The target was an adenylyltransferase/cytidyltransferase family protein from Bacillota, and the starting design was a 66-residue minibinder.

Target sequence: MTKILTFGVYDYFHLGHLRLFKQCRKFADYLIVAVQDGEYILKYKPDSRIMYSTEERVEMIEALRTVDEVIVYDSVCSKTLEKIDFDILALGEDHQGSRFEEVEKWCNEHGKRVIRMKRTPGICSSMIKESL

Starting design: MSREFVKQFAKMMRLLEDKADPEIYKKYLIKMIKARKKLQNGGISEEESNKIYKSIFESYVKELNQ

The two are predicted to dock like this:
Amino acid sequence: MTKILTFGVYDYFHLGHLRLFKQCRKFADYLIVAVQDGEYILKYKPDSRIMYSTEERVEMIEALRTVDEVIVYDSVCSKTLEKIDFDILALGEDHQGSRFEEVEKWCNEHGKRVIRMKRTPGICSSMIKESL
Amino acid sequence: MSREFVKQFAKMMRLLEDKADPEIYKKYLIKMIKARKKLQNGGISEEESNKIYKSIFESYVKELNQ
Repeated sequence: MTKILTFGVYDYFHLGHLRLFKQCRKFADYLIVAVQDGEYILKYKPDSRIMYSTEERVEMIEALRTVDEVIVYDSVCSKTLEKIDFDILALGEDHQGSRFEEVEKWCNEHGKRVIRMKRTPGICSSMIKESL
Repeated sequence: MSREFVKQFAKMMRLLEDKADPEIYKKYLIKMIKARKKLQNGGISEEESNKIYKSIFESYVKELNQ
């Protein structure tokens, strides 16, 4: 059984997130969605407007048929990844910078496949926030 | 935390999963968030907000089936 892992906040769940999940399932039989802990987000971005608690976001994501497992994480790093049983890491276009370069290096060194997923055009959390 | 909010929102997410109509979903997502903000700001009671969440979901289903 092949397991694919993806990371996110998922505070304003939209079609873009769902399409990403469905794309993940084209590569694996088992989808693990890691939801970022809200206390960690507020620690480093205290002006963040987080609508839902960590528990609420987990419950919402767990309700989806495309999702097999939900876990909570603080940050994306090798220490987080080594605790998770997965084969493929799915990154989005917004997962850029030295932190994700370190993650890709760790994956390559440990026999994990990394794939990059394309965002759905015209749908993002900031567009939803603007309509509020 | 409103358990009814999460319940109704999760049902909306399941419908998006089954019948992907992103513009209709977005319309009712915005309504759900605005109702939750009214509760958080003290503008409505928890009991009233729960009725509103259910009503929003019912309207979402109705529009999807038109």

All structures and binding effects described here were computed, and only experiments could confirm them.

The binder lay against the target with two helices. On helix 1, F5, V6, F9 and M13 surrounded target M60, L16 rested on target L15 and L18, and E17 hydrogen-bonded to the target loop carrying R65 and T66. On helix 2, P22 met target L15, and Y25 bonded to the backbone of target F13. Further along, binder L29, I30 and I33 covered a patch that included target I128, L132 and M51, while binder R36 formed a salt bridge with target E56. This served as the first working design, and each variant was built on and compared with the working design of the moment.

## Variant 1: A20->W

Binder A20, in the loop between the two helices, only grazed target L15. Its mutation to tryptophan was expected to reduce affinity greatly. The variant could not be placed reliably on the target, so its contacts were unknown. The bulky indole may have had too little room at this turn. Alanine was kept.

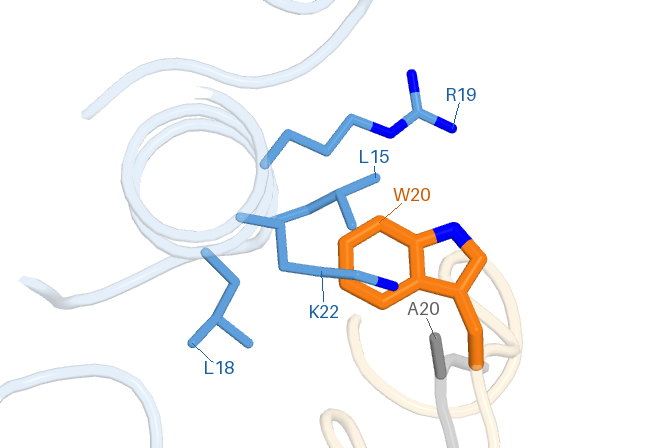
A20->W near target L15, L18, R19 and K22, with the old side chain in gray, the new one in orange and target residues in blue. In every panel, a dashed line is a polar contact in that particular model; the text counts only contacts that most of the models share.

## Variant 2: P22->Q

Binder P22, early in helix 2, leaned against target L15. Glutamine here was expected to enhance affinity. It held on to L15, hydrogen-bonded to that residue's backbone and reached target I123. Binder L16, A20 and K26 also gained contacts with target H14, L15 and I128, respectively. The likely advantage was the amide, a hydrogen-bond donor that proline lacks. This variant became the working design.

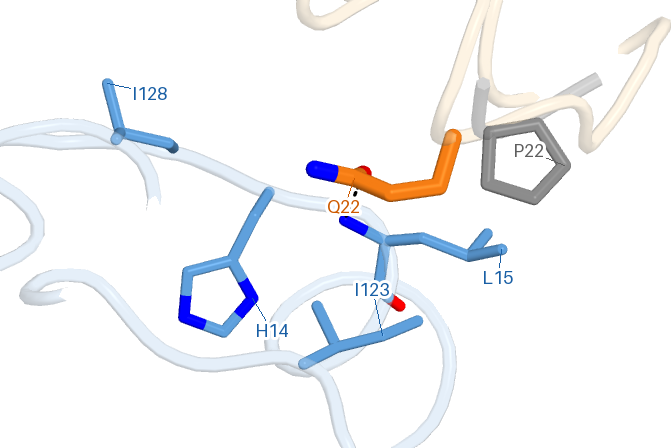
P22->Q with target H14, L15, I123 and I128.

## Variant 3: F9->M

The ring of binder F9, on helix 1, sat against target Y52 and M60. Exchanging it for methionine was expected to enhance affinity. M9 touched only M60, and binder L16 and K26 lost their recent contacts, although binder R14 gained one with target R65. These changes did not explain the gain; perhaps a flexible chain fitted with less strain than a rigid ring. The mutation joined P22->Q in the working design.

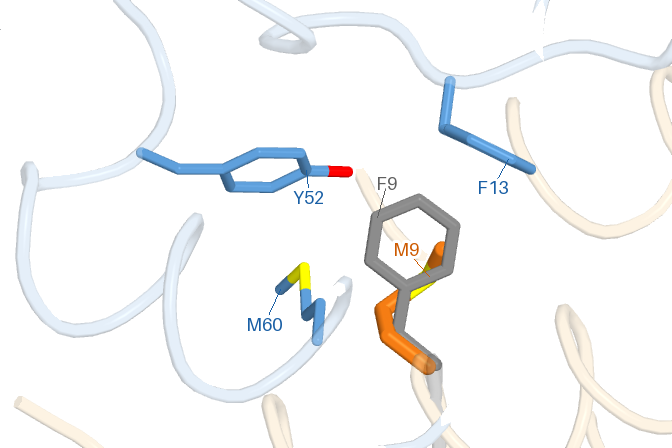
F9->M with target F13, Y52 and M60.

## Variant 4: Q22->I

Binder Q22, which touched target L15 and I123 and bonded to the L15 backbone, was mutated to isoleucine. A large reduction in affinity was expected. I22 reached both residues but made no hydrogen bond. Binder L16 and A20 also lost target L15, and binder Y25 no longer nestled against target F13. Together with the proline result, this suggested that the bond helped seat the whole region. Glutamine stayed.

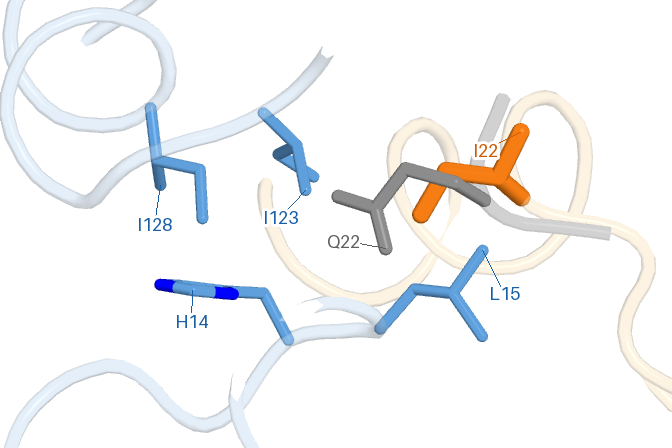
Q22->I with target H14, L15, I123 and I128.

## Variant 5: V6->N

On helix 1, binder V6 fitted against target E56, E59 and M60. The mutation to asparagine was expected to reduce affinity. N6 still met both glutamates and hydrogen-bonded to E59, but it lost M60. The new bond probably did not repay the lost hydrophobic contact and the cost of stripping water from an amide. Valine was retained.

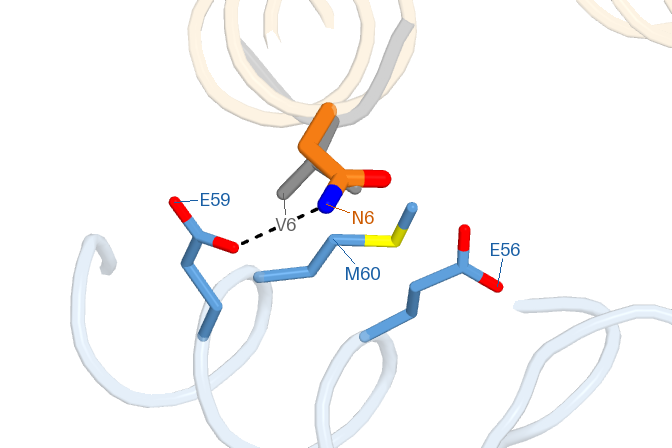
V6->N beside target E56, E59 and M60.

## Variant 6: K34->S

In the working design, binder K34 on helix 2 just brushed target S131. Shortening it to serine was expected to leave affinity about the same. S34 had no persistent target contact, and binder R14 lost its contact with target R65. The lysine seemed to contribute little from the rim of the interface. The working design did not change.

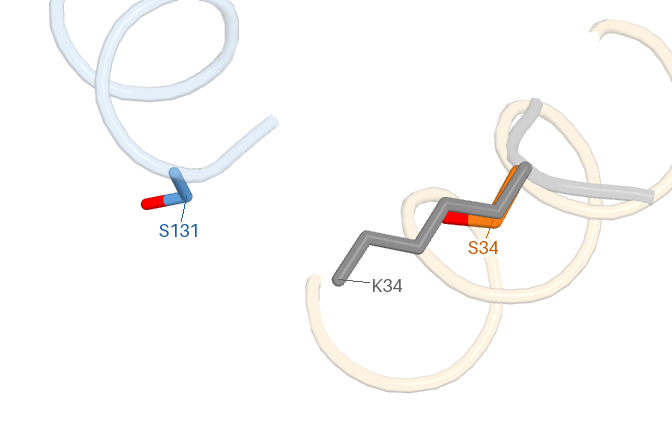
K34->S near target S131.

## Variant 7: K26->I

Binder K26, on helix 2, donated a hydrogen bond to target S131. Isoleucine in its place was expected to reduce affinity. I26 lay against target I128 instead, while binder L16 and E17 picked up contacts with target H14 and T66, respectively. A long chain with a polar tip apparently suited this spot better than a short, branched hydrocarbon. The mutation was dropped.

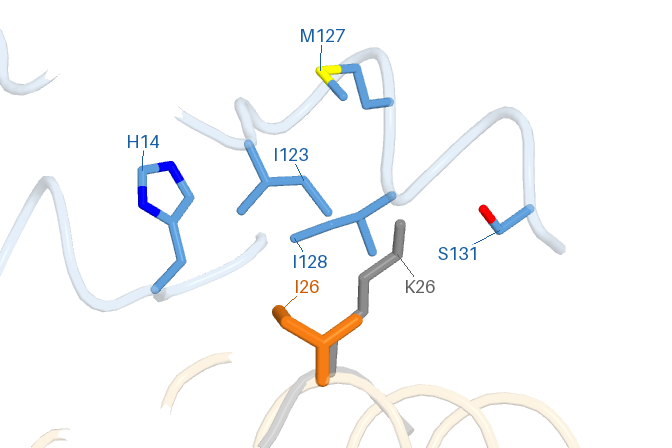
K26->I with target H14, I123, M127, I128 and S131.

## Variant 8: K37->R

Binder K37, further along helix 2 and in marginal contact with target L132, was changed to arginine. Little change in affinity was expected. R37 rested more fully on L132, and binder K26 reached target I128. The exchange preserved the positive charge, and the added contacts were probably too peripheral to matter. Lysine remained.

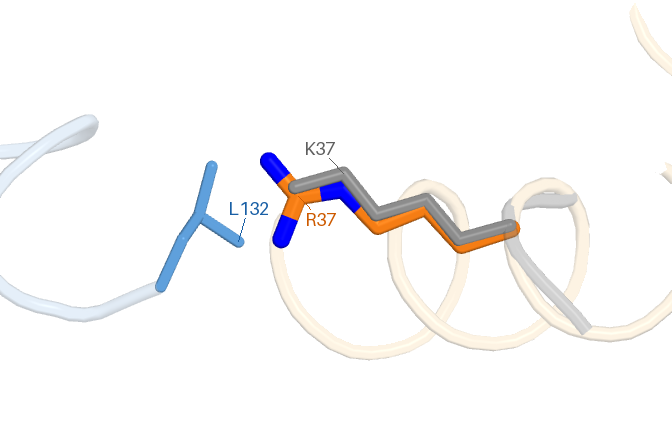
K37->R near target L132.

## Variant 9: R14->Y

Binder R14, on helix 1, lay along target A63 and R65, close to the latter's positive charge. Tyrosine at this position was expected to reduce affinity sharply. Y14 touched R65 and hydrogen-bonded to it through its own backbone, but lost A63. Any relief of charge repulsion seemed to be outweighed, possibly because the stiff ring could not follow the surface as arginine did. The variant was set aside.

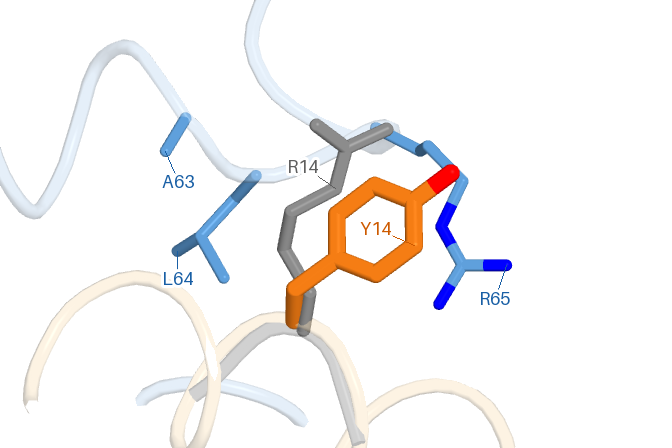
R14->Y with target A63, L64 and R65.

## Variant 10: L16->M

Near the end of helix 1, binder L16 was in contact with target L15. With methionine there, the expected affinity was essentially unchanged. M16 spread across target F13, H14, L15 and L18, and the backbone of binder R14 bonded to target R65. The wider contact brought no clear benefit, perhaps because ordering a more flexible chain offset it. Leucine was kept.

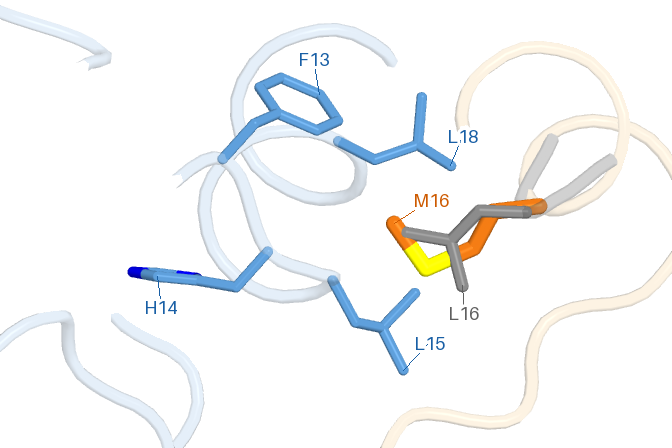
L16->M among target F13, H14, L15 and L18.

## Variant 11: A20->P

Binder A20, by now settled against target L15, was mutated to proline. This was expected neither to enhance nor to reduce affinity appreciably. P20 made the same contact, and the other contacts held. Set beside the tryptophan variant, this suggested that the loop accepted compact residues but not bulky ones. The working design retained alanine.

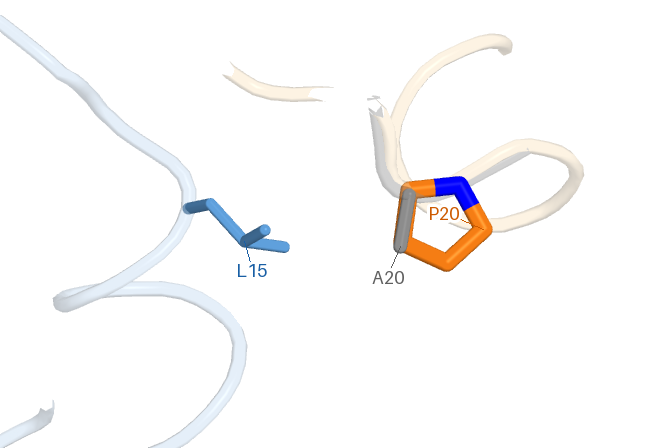
A20->P beside target L15.

## Variant 12: R36->H

From helix 2, binder R36 formed a salt bridge with target E56. Substituting histidine was expected to reduce affinity. H36 lost the bridge and only skimmed target M51. Being shorter and mostly uncharged at neutral pH, histidine was probably a poor partner for the glutamate. Arginine stayed in place.

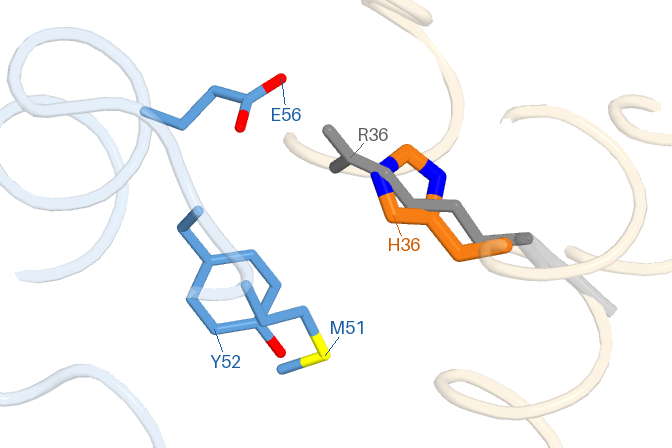
R36->H with target M51, Y52 and E56.

## Variant 13: A10->I

Binder A10, on helix 1, scarcely reached target A63. Enlarging it to isoleucine left the expected affinity roughly level. I10 met target E59, M60 and A63, and binder L16, K26 and K37 gained contacts too. However, binder E17 lost its hydrogen bond to target T66, and binder R14 lost contact with target R65. The gains and losses may have cancelled, and the mutation was not adopted.

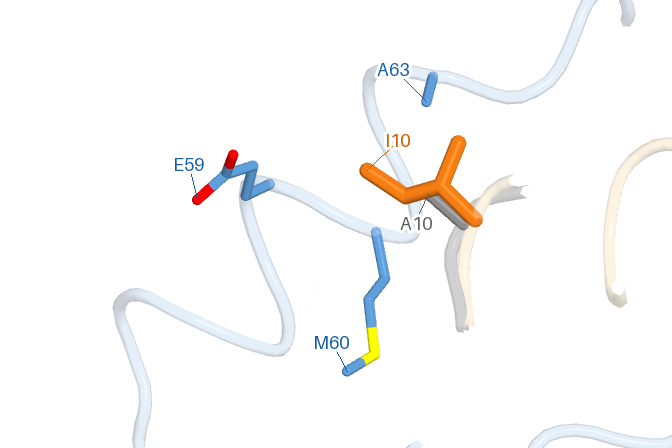
A10->I with target E59, M60 and A63.

## Variant 14: K37->M

Binder K37, still in light contact with target L132, was replaced by methionine. No appreciable effect on affinity was expected. M37 leaned on target M51; elsewhere, binder R14 gained a backbone bond to target R65, and binder K26 lost its bond to target S131. Since lysine, arginine and methionine fared alike, charge seemed unimportant here. The working design stood.

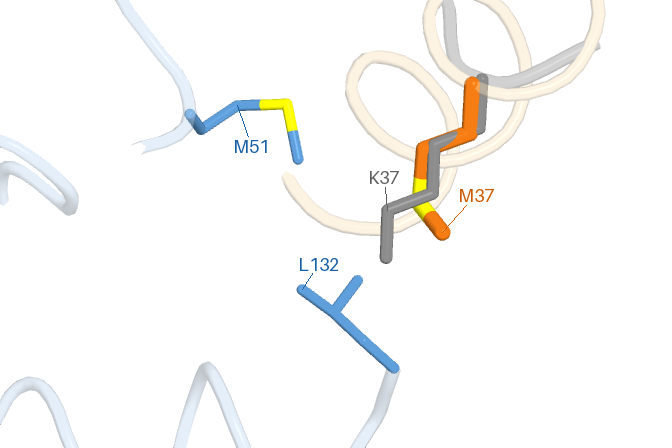
K37->M near target M51 and L132.

## Variant 15: E17->R

Binder E17 touched target L18, L64 and R65, formed a salt bridge with R65, and hydrogen-bonded to the R65 and T66 backbone and the T66 side chain. Reversing its charge with arginine was expected to reduce affinity severely. R17 made only glancing contact with target L15 and R19, and binder D18 lost its own bridge to R65. New bonds from binder K19 and K26 to the backbone of target P121 and M127 suggested a shifted binder. Arginine could not replace a carboxylate as a hydrogen-bond acceptor and was probably repelled by R65. Glutamate was retained.

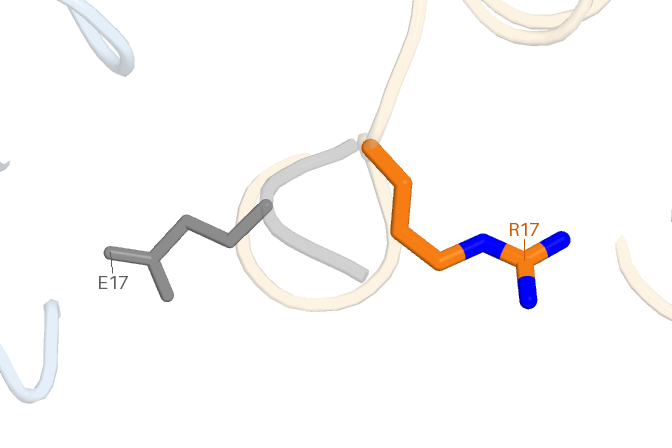
E17->R, with the previous binder superimposed on the variant's pose.

## Variant 16: R14->I

Binder R14, lying against target A63 and the like-charged R65, was next mutated to isoleucine. The change was expected to reduce affinity. I14 kept A63 but no longer reached R65, the reverse of what tyrosine had done. Arginine's long, flexible chain may have been favored because it spanned both, despite its charge. It remained in the working design.

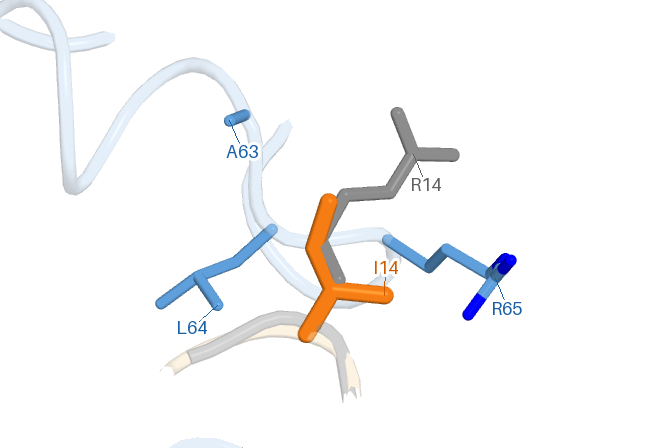
R14->I with target A63, L64 and R65.

## Variant 17: S2->D

Binder S2, just ahead of helix 1, made faint contact with target E56. Mutating it to aspartate was expected to enhance affinity. The backbone of D2 hydrogen-bonded to E56, while binder M1 gained contact with target E59 and binder R36 with target M51. Two acidic side chains would not attract each other, so the benefit was probably indirect. Aspartate often caps the start of a helix and may have positioned this backbone better. The mutation was carried into the working design.

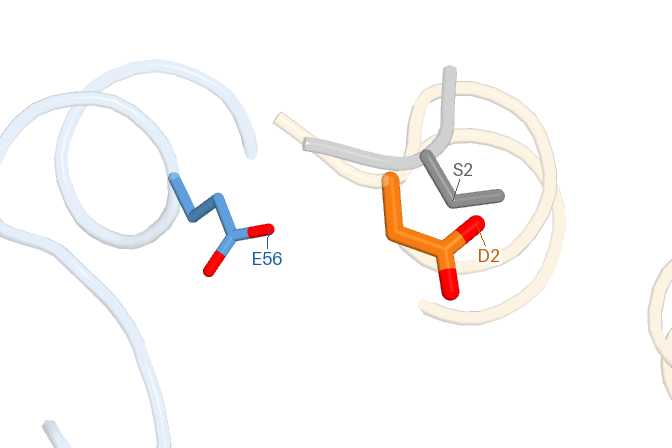
S2->D beside target E56.

## Variant 18: M13->R

Binder M13, on helix 1, sat in a hydrophobic patch formed by target F13, M60 and L64. Arginine here was expected to reduce affinity by a wide margin. No dependable bound arrangement emerged, leaving no contacts to inspect. Burying a charge among nonpolar side chains was the likely cost. Methionine was kept.

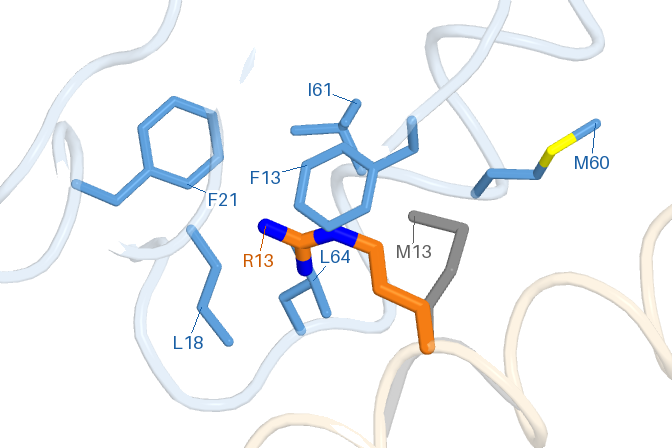
M13->R, with the variant superimposed on the earlier design's pose, among target F13, L18, F21, M60, I61 and L64.

## The best design and what the target favored

The best design overall was variant 17, which carried S2->D/F9->M/P22->Q. Together, these mutations were expected to enhance affinity greatly over the start, and the interface was predicted with confidence.

Final design: MDREFVKQMAKMMRLLEDKADQEIYKKYLIKMIKARKKLQNGGISEEESNKIYKSIFESYVKELNQ

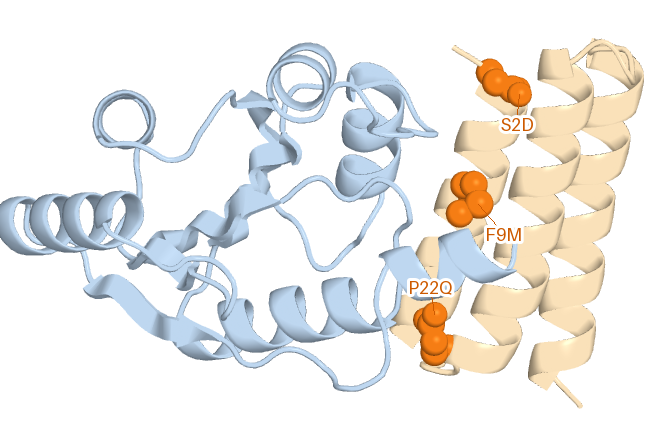
The whole final complex, with the target in pale blue, the binder in pale orange and the side chains that differ from the start as orange spheres.

The predictions favored a nonpolar face on helix 1 around target M60, made of binder F5, V6, M9 and M13, with methionine preferred to phenylalanine at position 9. On helix 2, binder Y25, L29, I30 and I33 supplied further contact, though none of them was varied.

Around that core, the predictions favored well-placed polar groups on the binder: glutamate at 17 for the target's R65 and T66 loop, glutamine at 22 for the backbone of target L15, lysine at 26 for target S131, and arginine at 36 for target E56. Aspartate was preferred at binder position 2, and the long arginine chain at 14. Positions 10, 16, 34 and 37 tolerated the mutations tried without clear gain, as did position 20 with proline.

The changes most strongly disfavored were arginine at binder position 13 or 17, tryptophan at 20, tyrosine at 14 and isoleucine at 22. Asparagine at 6, isoleucine at 14 or 26, and histidine at 36 also lowered predicted affinity. Extra contact alone was a poor guide, and the predictions favored keeping the hydrogen bonds at 22 and 26 over trading them for hydrophobic side chains.